# Mutating a nanobody against a helix-turn-helix regulator

The starting design was a nanobody against a helix-turn-helix transcriptional regulator from Oceanospirillales.

Target sequence: MNEPTNVQIINDNAGQPAFAVVPYSEWLKLSAHASDEALIPHEVVEIMVNKNVSLLSAWRRFKKLTQAEMGQRLNTTQAAVAQLEAVGNTPHEATLHRWANALNVSVDALRED

Starting nanobody: QVQLVESGGGSVQAGGSLRLSCAASGNTSSIYALGWFRQAPGKEREGVAALYVESGSTYYADSVKGRFTVSLDNAKNTVYLQMNSLKPEDTALYYCAAFVLRRRGGGSFSRVYRYWGQGTQVTVSA

Here is the predicted structure of the unmutated complex.
Amino acid sequence: MNEPTNVQIINDNAGQPAFAVVPYSEWLKLSAHASDEALIPHEVVEIMVNKNVSLLSAWRRFKKLTQAEMGQRLNTTQAAVAQLEAVGNTPHEATLHRWANALNVSVDALRED
Amino acid sequence: QVQLVESGGGSVQAGGSLRLSCAASGNTSSIYALGWFRQAPGKEREGVAALYVESGSTYYADSVKGRFTVSLDNAKNTVYLQMNSLKPEDTALYYCAAFVLRRRGGGSFSRVYRYWGQGTQVTVSA
């Protein structure tokens, strides 16, 4: 019996695996990558819409960070953060990856396309 | 995918009224929200009003509450901004914007797309 995952297999009438039963906590871990990484919470979108800010700015505001605090995470100034997150700015991919790491979100959730 | 054309701007004296229109075309059935934004010279573009298509909910910046009204005519795919009691501070280039969300349920990531119109000038003289 393989105890690390504690998975139970339910076979069909032909003796072939049909279903796997996993602990709910393991299912949450397995499913998190499939469902959540690219999703943008509706609260982030509402900040974008209501305040007319970039997606980067909306995420920072949603995470309750000031521009200065974001600058500290990015090893840059508040003024640089303000310029990077200005509406209409198109940050380089390397910049988006740094922001994704600093915000702990998928880089795909930061792209306006 | 979505094209927006603003109209209705112009010059008016303080205390006057204007109605802005924004006609949407293209893939309009996917629009999540429509908003009005403005930019005065030397300032950042700021949100003025927004309308969420599905719920009908609206948002207004504090500076325009009670004076501006946003509305949508679904049959014409046109959002309006009724601006009353105009002040010189309302002088700006006004933009319409459309926000489109794409859900992952169709095998793709949820994405936010923002489409802008070209803008229409509103000038309010003292």
């Amino acid at each position: 019996m393989n105890e690390p995952t504690n998975v139970q297999i339910i076979n069909d009438n032909a003796g072939q695996p049909a279903f796997a039963v996993v602990p709910y906590s393991e299912w949450l871990k397995l499913s998190a990558h499939a469902s959540d990484e690219a999703l943008i919470p509706h609260e982030v979108v509402e900040i974008m819409v209501n305040k007319n800010v970039s997606l980067l700015s909306a995420w920072r505001r949603f995470k309750k960070l000031t521009q200065a605090e974001m600058g500290q995470r990015l090893n840059t100034t508040q003024a640089a953060v303000a310029q990077l997150e200005a509406v209409g700015n198109t940050p380089h991919e390397a910049t988006l990856h740094r922001w994704a790491n600093a915000l702990n979100v998928s880089v795909d959730a930061l792209r306006e396309d | 995918q979505v094209q927006l054309v603003e109209s209705g701007g112009g010059s008016v004296q303080a205390g006057g009224s204007l109605r802005l229109s924004c006609a949407a075309s293209g893939n309009t059935s996917s629009i999540y929200a429509l908003g009005w934004f403005r930019q005065a010279p030397g300032k950042e573009r700021e949100g003025v009003a927004a309308l969420y298509v599905e719920s009908g909910s609206t948002y207004y910046a504090d500076s325009v509450k009670g004076r501006f009204t946003v509305s949508l005519d679904n049959a014409k795919n046109t959002v309006y901004l009724q601006m009353n009691s105009l002040k010189p501070e309302d002088t700006a280039l006004y933009y319409c914007a459309a926000f489109v969300l794409r859900r992952r349920g169709g095998g793709s990531f949820s994405r936010v797309y923002r489409y802008w119109g070209q803008g229409t000038q509103v000038t309010v003289s003292a």

Numbering runs sequentially along each chain, not by an antibody scheme. All structures and binding outcomes were computed, and none was measured.

The binder's three CDR loops gathered around a target helix bearing V45, M48, V49 and N50. Framework residues F37 and W116 met target N52, while CDR3 also reached target L39, D108, E112 and D113.

## Step 1: R to K at position 111, R to V at position 114

Binder R111 only grazed the target, whereas R114 hydrogen-bonded to target N52 and the V53 backbone and formed a salt bridge with E112. The predicted outcome was a loss of affinity. K111 paired with target D113, but V114 lost the polar bonds, probably the greater cost. Neither mutation was kept.

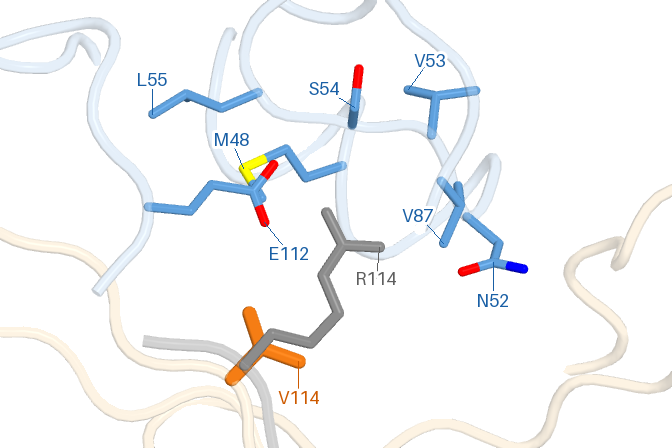
R to V at position 114 near target N52, V53 and E112, with the old side chain gray, the new orange and the target blue. Only one of the repeated predictions is pictured each time, with dashes for its possible hydrogen bonds; the text goes by what most predictions agree on, which may be fewer bonds.

## Step 2: F to Y at position 109, S to V at position 110

F109 lay against target D108, and S110 against target L39. The pair gave a better predicted binder and became the working design. In a shifted pose, Y109 touched target D108, R111 and D113, V110 met target I40, and binder R104 paired with target D113. The broader contact may have helped.

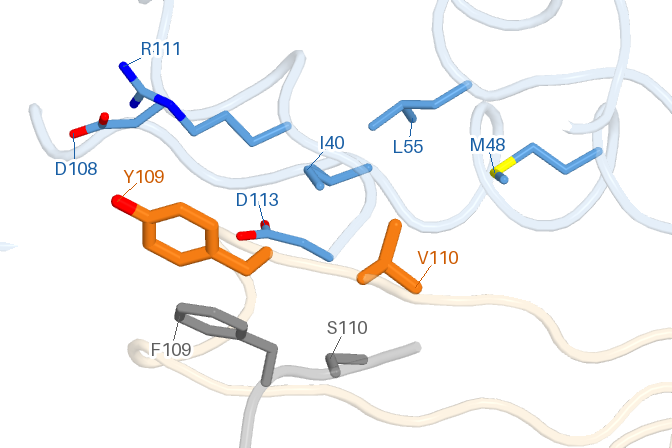
F to Y at 109 and S to V at 110, poses overlaid, near target I40 and D108.

## Step 3: S to M at position 108, Y to I at position 109

S108 skimmed the target, while Y109 rested on target D108, R111 and D113. According to the model, these mutations likely enhanced binding, and both were kept. The pose moved again, placing M108 on target L39 and I109 against target I40, H42 and V45, with a backbone-to-backbone hydrogen bond to I40. Hydrophobic packing and backbone pairing plausibly anchored the loop together.

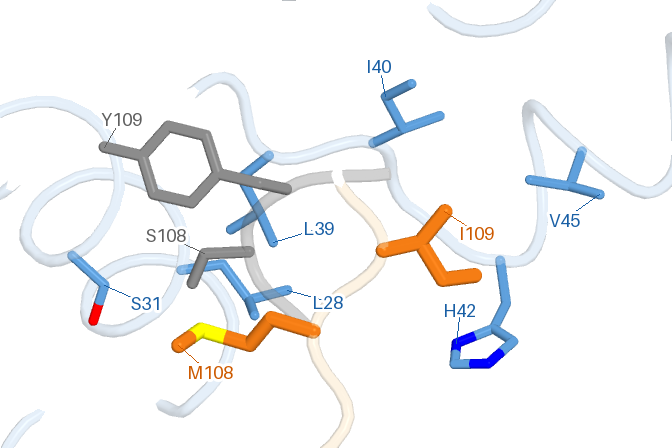
S to M at 108 and Y to I at 109, poses overlaid, near target L39, I40 and V45.

## Step 4: L to K at position 101, R to H at position 104

L101 covered target V45, and R104 formed a salt bridge with target E37. The variant was predicted to bind far less strongly and was dropped. Neither new residue held a steady contact. Lysine probably suited the nonpolar valine poorly, and mostly neutral histidine could hardly replace arginine's charge.

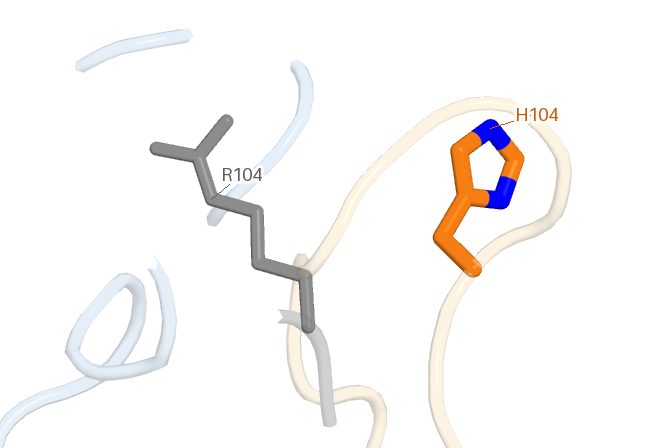
R to H at 104, poses overlaid, with no target residue close enough to draw.

## Step 5: A to L at position 50, R to Y at position 114

A50 brushed target V49 and N50, while R114 bonded to target N52, V53 and E112. The model suggested greatly hindered recognition, so the working design stood. L50 packed against target V49 and N50, but Y114 made little contact and the pose shifted. Crowding, lost polar bonds or both could explain this.

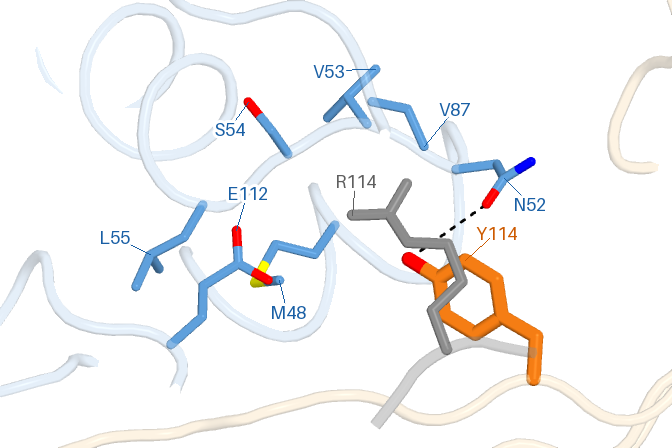
R to Y at 114 near target N52, V53 and E112.

## Step 6: F to Y at position 99, V to G at position 110

F99 sat on target M48 and V49, while V110 now only grazed target E37, A38 and I40. Relative to the working design, the pair seemed to disfavor the modelled complex and was discarded. Y99 kept the same partners, but binder R111 lost its bonds to target D108. Glycine may have loosened the loop, or the added hydroxyl suited its nonpolar surroundings poorly.

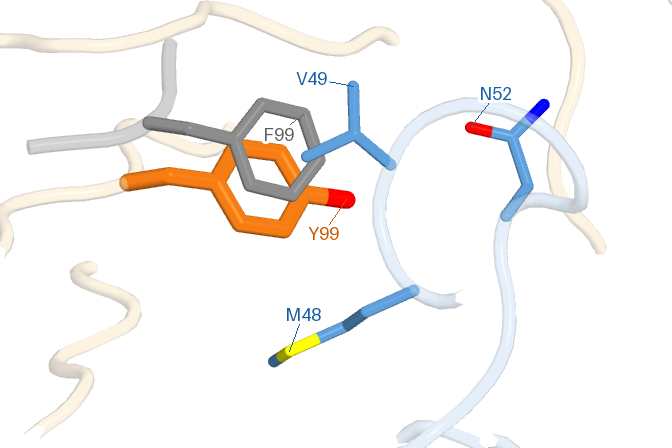
F to Y at 99 near target M48 and V49.

## Step 7: Y to F at position 59, F to V at position 99, Y to K at position 113

Y59 touched target N50 and hydrogen-bonded to K51, F99 covered target M48 and V49, and Y113 met target D113. A gain of affinity was predicted, and all three were carried forward. F59 still touched target N50, V99 retained target V49, and K113 reached target E112 and D113. Lysine plausibly suited that acidic end, while the smaller valine may have let binder Y32, F37 and Y52 make their added contacts.

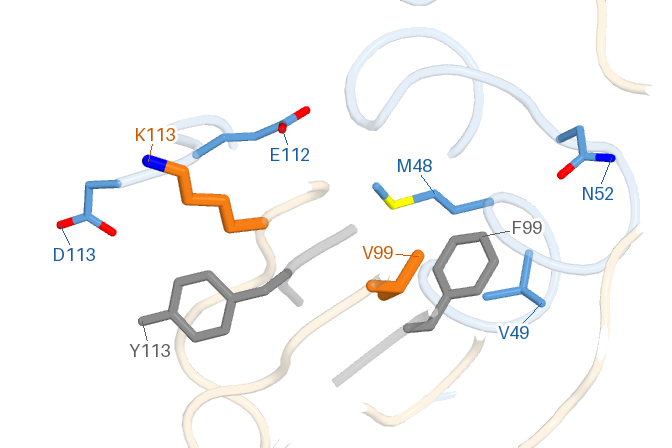
F to V at 99 and Y to K at 113 near target V49, E112 and D113.

## Step 8: I to N at position 109, V to Y at position 112

I109 nestled against target I40, H42 and V45, and V112 against target I40 and M48. The result was a far worse predicted binder, which was rejected. No reliable pose emerged, so polarity at 109 and bulk at 112 remained only suspected causes.

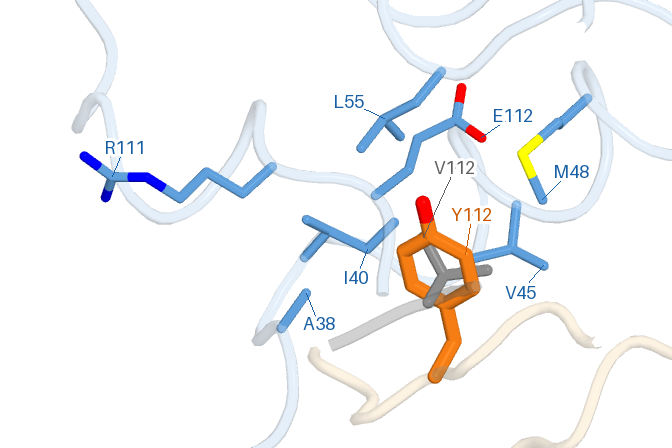
V to Y at 112 near target I40 and M48.

## Step 9: F to I at position 59, R to S at position 111

F59 touched target N50, and binder R111 formed a salt bridge with target D113. By the model's account, the mutations likely had little effect on binding, and they were not adopted. I59 kept its contact while S111 lost the bridge, which therefore seemed dispensable.

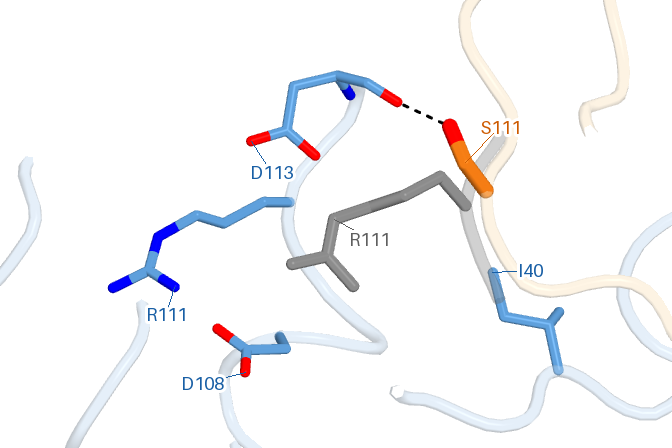
R to S at 111 near target I40 and D113.

## Step 10: V to E at position 110, R to Y at position 114

V110 touched target E37, and R114 now hydrogen-bonded to the backbones of target M48 and V53. The variant was expected to bind about as strongly as the working design, which stayed. E110 made little contact. Unlike in step 5, Y114 preserved the backbone bonds and added packing on target V53 and V87, perhaps explaining its tolerance here.

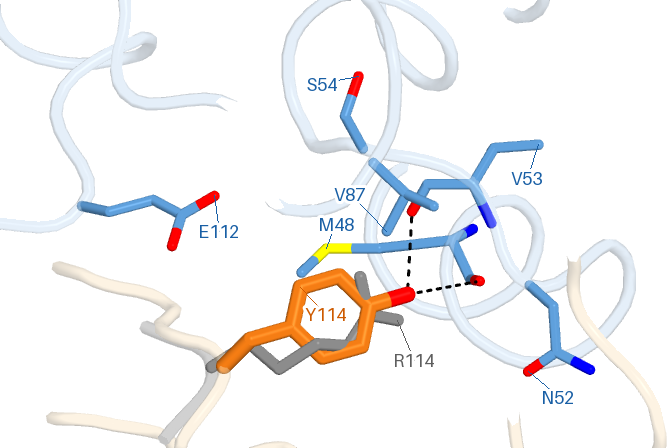
R to Y at 114 near target M48, V53 and V87.

## Step 11: A to I at position 33, I to L at position 109

A33 sat against target V49, and I109 against target I40, H42 and V45. The model suggested severely impaired recognition, and both mutations were dropped. The complex could not be placed with confidence. Position 33 may have lacked room, or leucine's different branching may have fitted poorly.

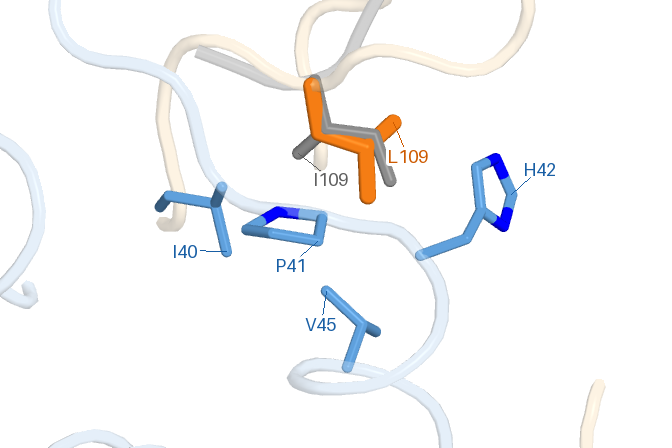
I to L at 109 near target I40, H42 and V45.

## Step 12: F to Y at position 59, V to L at position 99

F59 contacted target N50, and V99 target V49. Predicted complex formation seemed largely unaffected, leaving the working design in place. Y59 retained its partner, while L99 only brushed the helix. Both positions apparently allowed conservative changes.

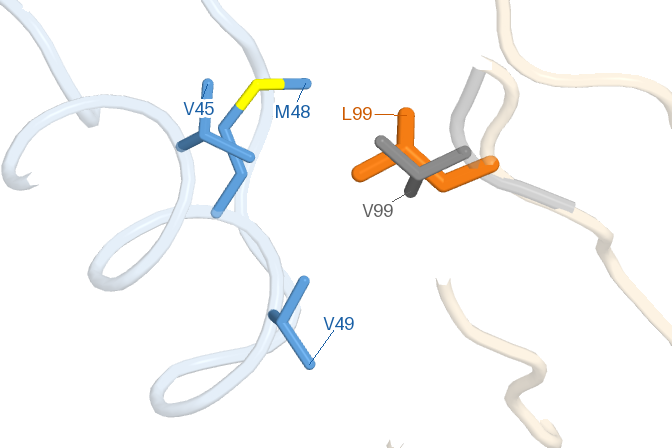
V to L at 99 near target V45, M48 and V49.

## Step 13: R to Y at position 103, R to G at position 104

R103 grazed target H42, and R104 paired with target E37. Essentially no change in affinity was predicted, and neither mutation was retained. Y103 had no steady partner and G104 lost the salt bridge, possibly a small cost because binder R102 also paired with target E37.

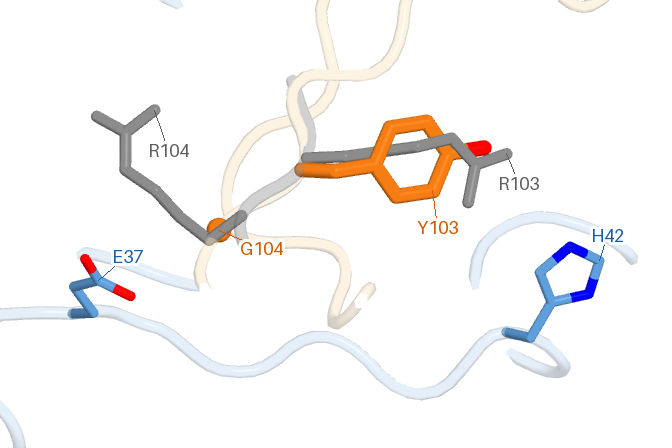
R to Y at 103 and R to G at 104 near target E37 and H42.

## Step 14: A to G at position 33, V to N at position 110

A33 rested on target V49, and V110 on target E37. This made a worse predicted binder and was set aside. G33 lost its contact, N110 touched only lightly, and binder R102 lost its bridge to target E37. Any of these losses could have contributed.

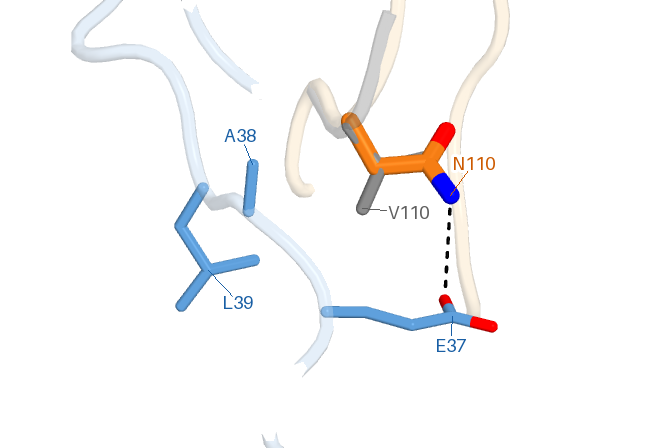
V to N at 110 near target E37 and A38.

## Step 15: I to G at position 109, R to T at position 111

I109 held target I40, H42 and V45, while binder R111 paired with target D113. The model indicated that binding likely fell sharply, so the pair was discarded. The pose shifted, leaving G109 skimming target L39 and D108, and T111 against target R111. Since step 9 tolerated losing the arginine, removing isoleucine was the likelier cause.

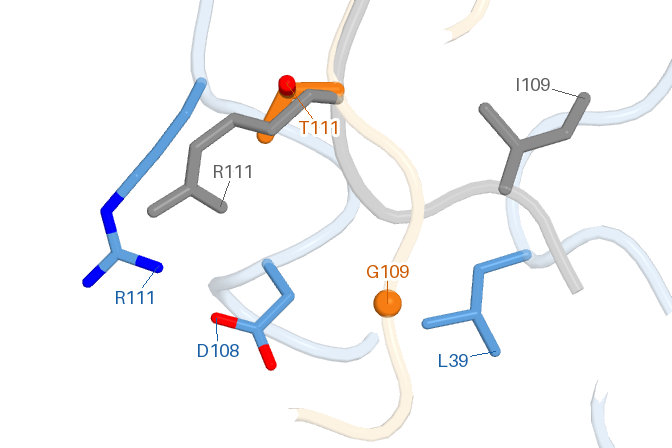
I to G at 109 and R to T at 111, poses overlaid, near target L39, D108 and R111.

## Step 16: G to N at position 106, G to D at position 107, V to P at position 110

The G106 backbone hydrogen-bonded to target Y24, G107 brushed target Y24 and H42, and V110 met target E37. The variant was computed to bind much more weakly and was rejected. N106 and D107 held no steady contacts, and P110 made little. Replacing flexible glycines and adding rigid proline may have distorted the loop.

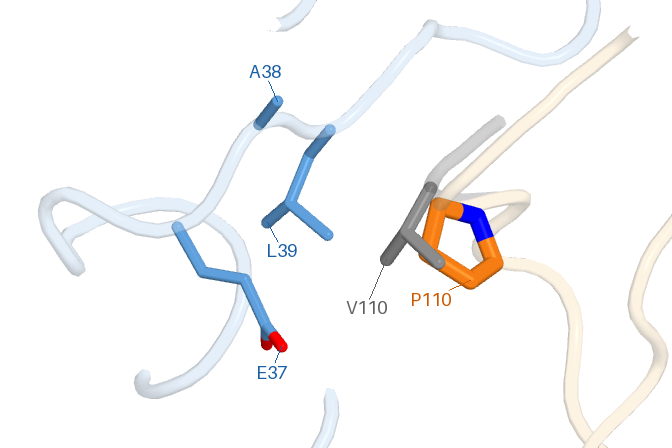
V to P at 110 near target E37, A38 and L39.

## Step 17: A to S at position 33, V to L at position 99

A33 and V99 both touched target V49. The model suggested recognition was about the same, and the working design stayed. S33 kept that contact, while L99 behaved as in step 12. Serine was presumably small enough to fit.

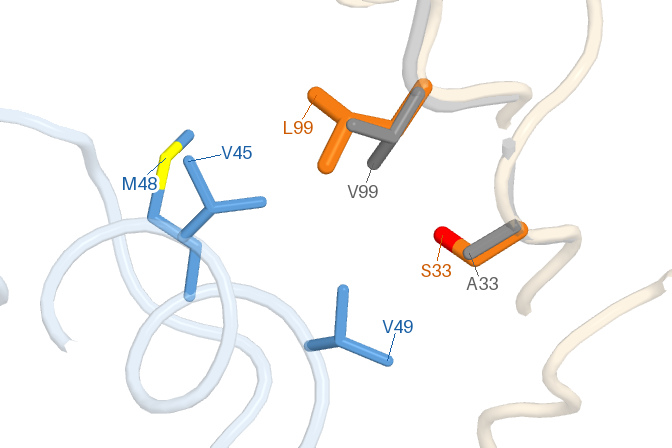
A to S at 33 and V to L at 99 near target M48 and V49.

## Step 18: A to L at position 50, G to I at position 105

A50 lightly touched target V49 and N52, and G105 target W27 and L28. The mutations seemed to strongly disfavor the modelled complex and were dropped. I105 found no steady partner. L50 reached target V49, but binder A33, Y52 and F59 lost helix contacts, suggesting crowding as in step 5.

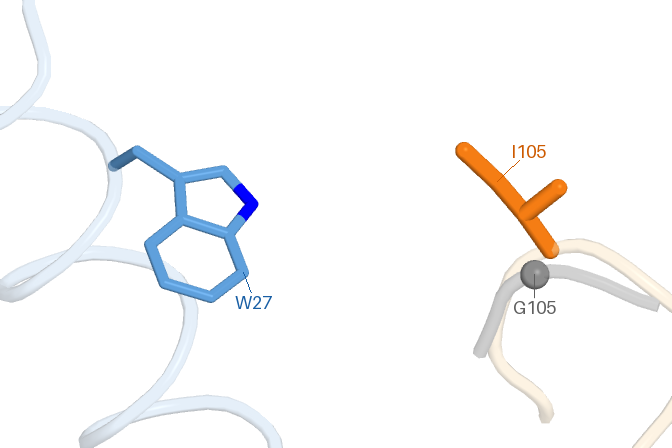
G to I at 105 near target W27.

## Step 19: A to V at position 33, K to W at position 113

A33 contacted target V49, and K113 target E112 and D113. A large loss of affinity was predicted, and neither mutation was kept. V33 still touched target V49, but binder Y32 and V99 no longer did, and W113 retained only target D113. Crowding at the helix and the lost positive charge were both plausible causes.

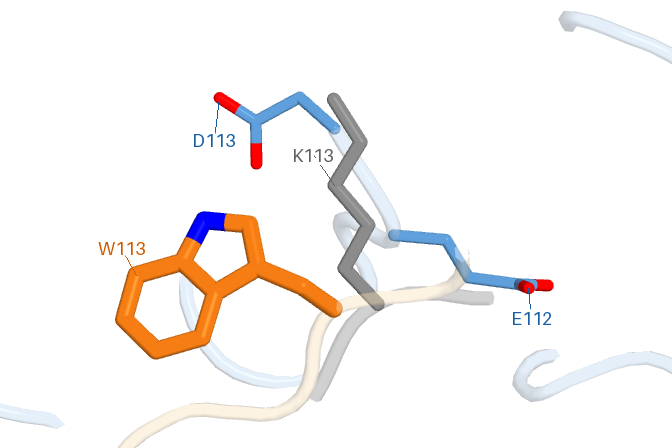
K to W at 113 near target E112 and D113.

## The final design

The best design combined steps 2, 3 and 7, carrying F59, V99, M108, I109, V110 and K113. It was predicted to bind far better than the start, with a confidently modelled interface.

Final sequence: QVQLVESGGGSVQAGGSLRLSCAASGNTSSIYALGWFRQAPGKEREGVAALYVESGSTFYADSVKGRFTVSLDNAKNTVYLQMNSLKPEDTALYYCAAVVLRRRGGGMIVRVKRYWGQGTQVTVSA

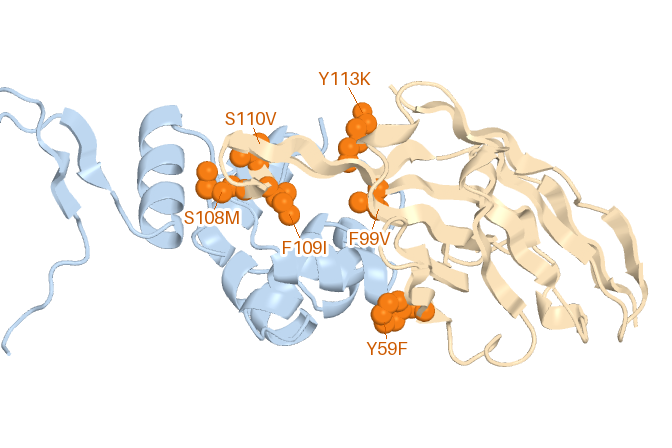
The final complex, target pale blue and binder pale orange, with side chains changed from the start as orange spheres.

## What this target wants

The predictions favored a hydrophobic CDR3 anchor: M108 against target L28, A32 and L39, I109 packed and backbone-paired with target I40, and V112 against target I40 and M48. Along the target's V45 and V49, they favored binder Y32 and L101, with alanine or serine at 33 and alanine at 50. Lysine at 113 suited the target's acidic end, and position 114 accepted arginine or tyrosine when it bonded to the target backbone. Binder positions 59, 103, 104 and 111 were more forgiving.

Because mutations came in groups, individual roles remained inferences. The predictions argued against bulk at binder positions 33 and 50, charge at 101, replacing I109, and stiffening the glycine stretch from 105 to 107.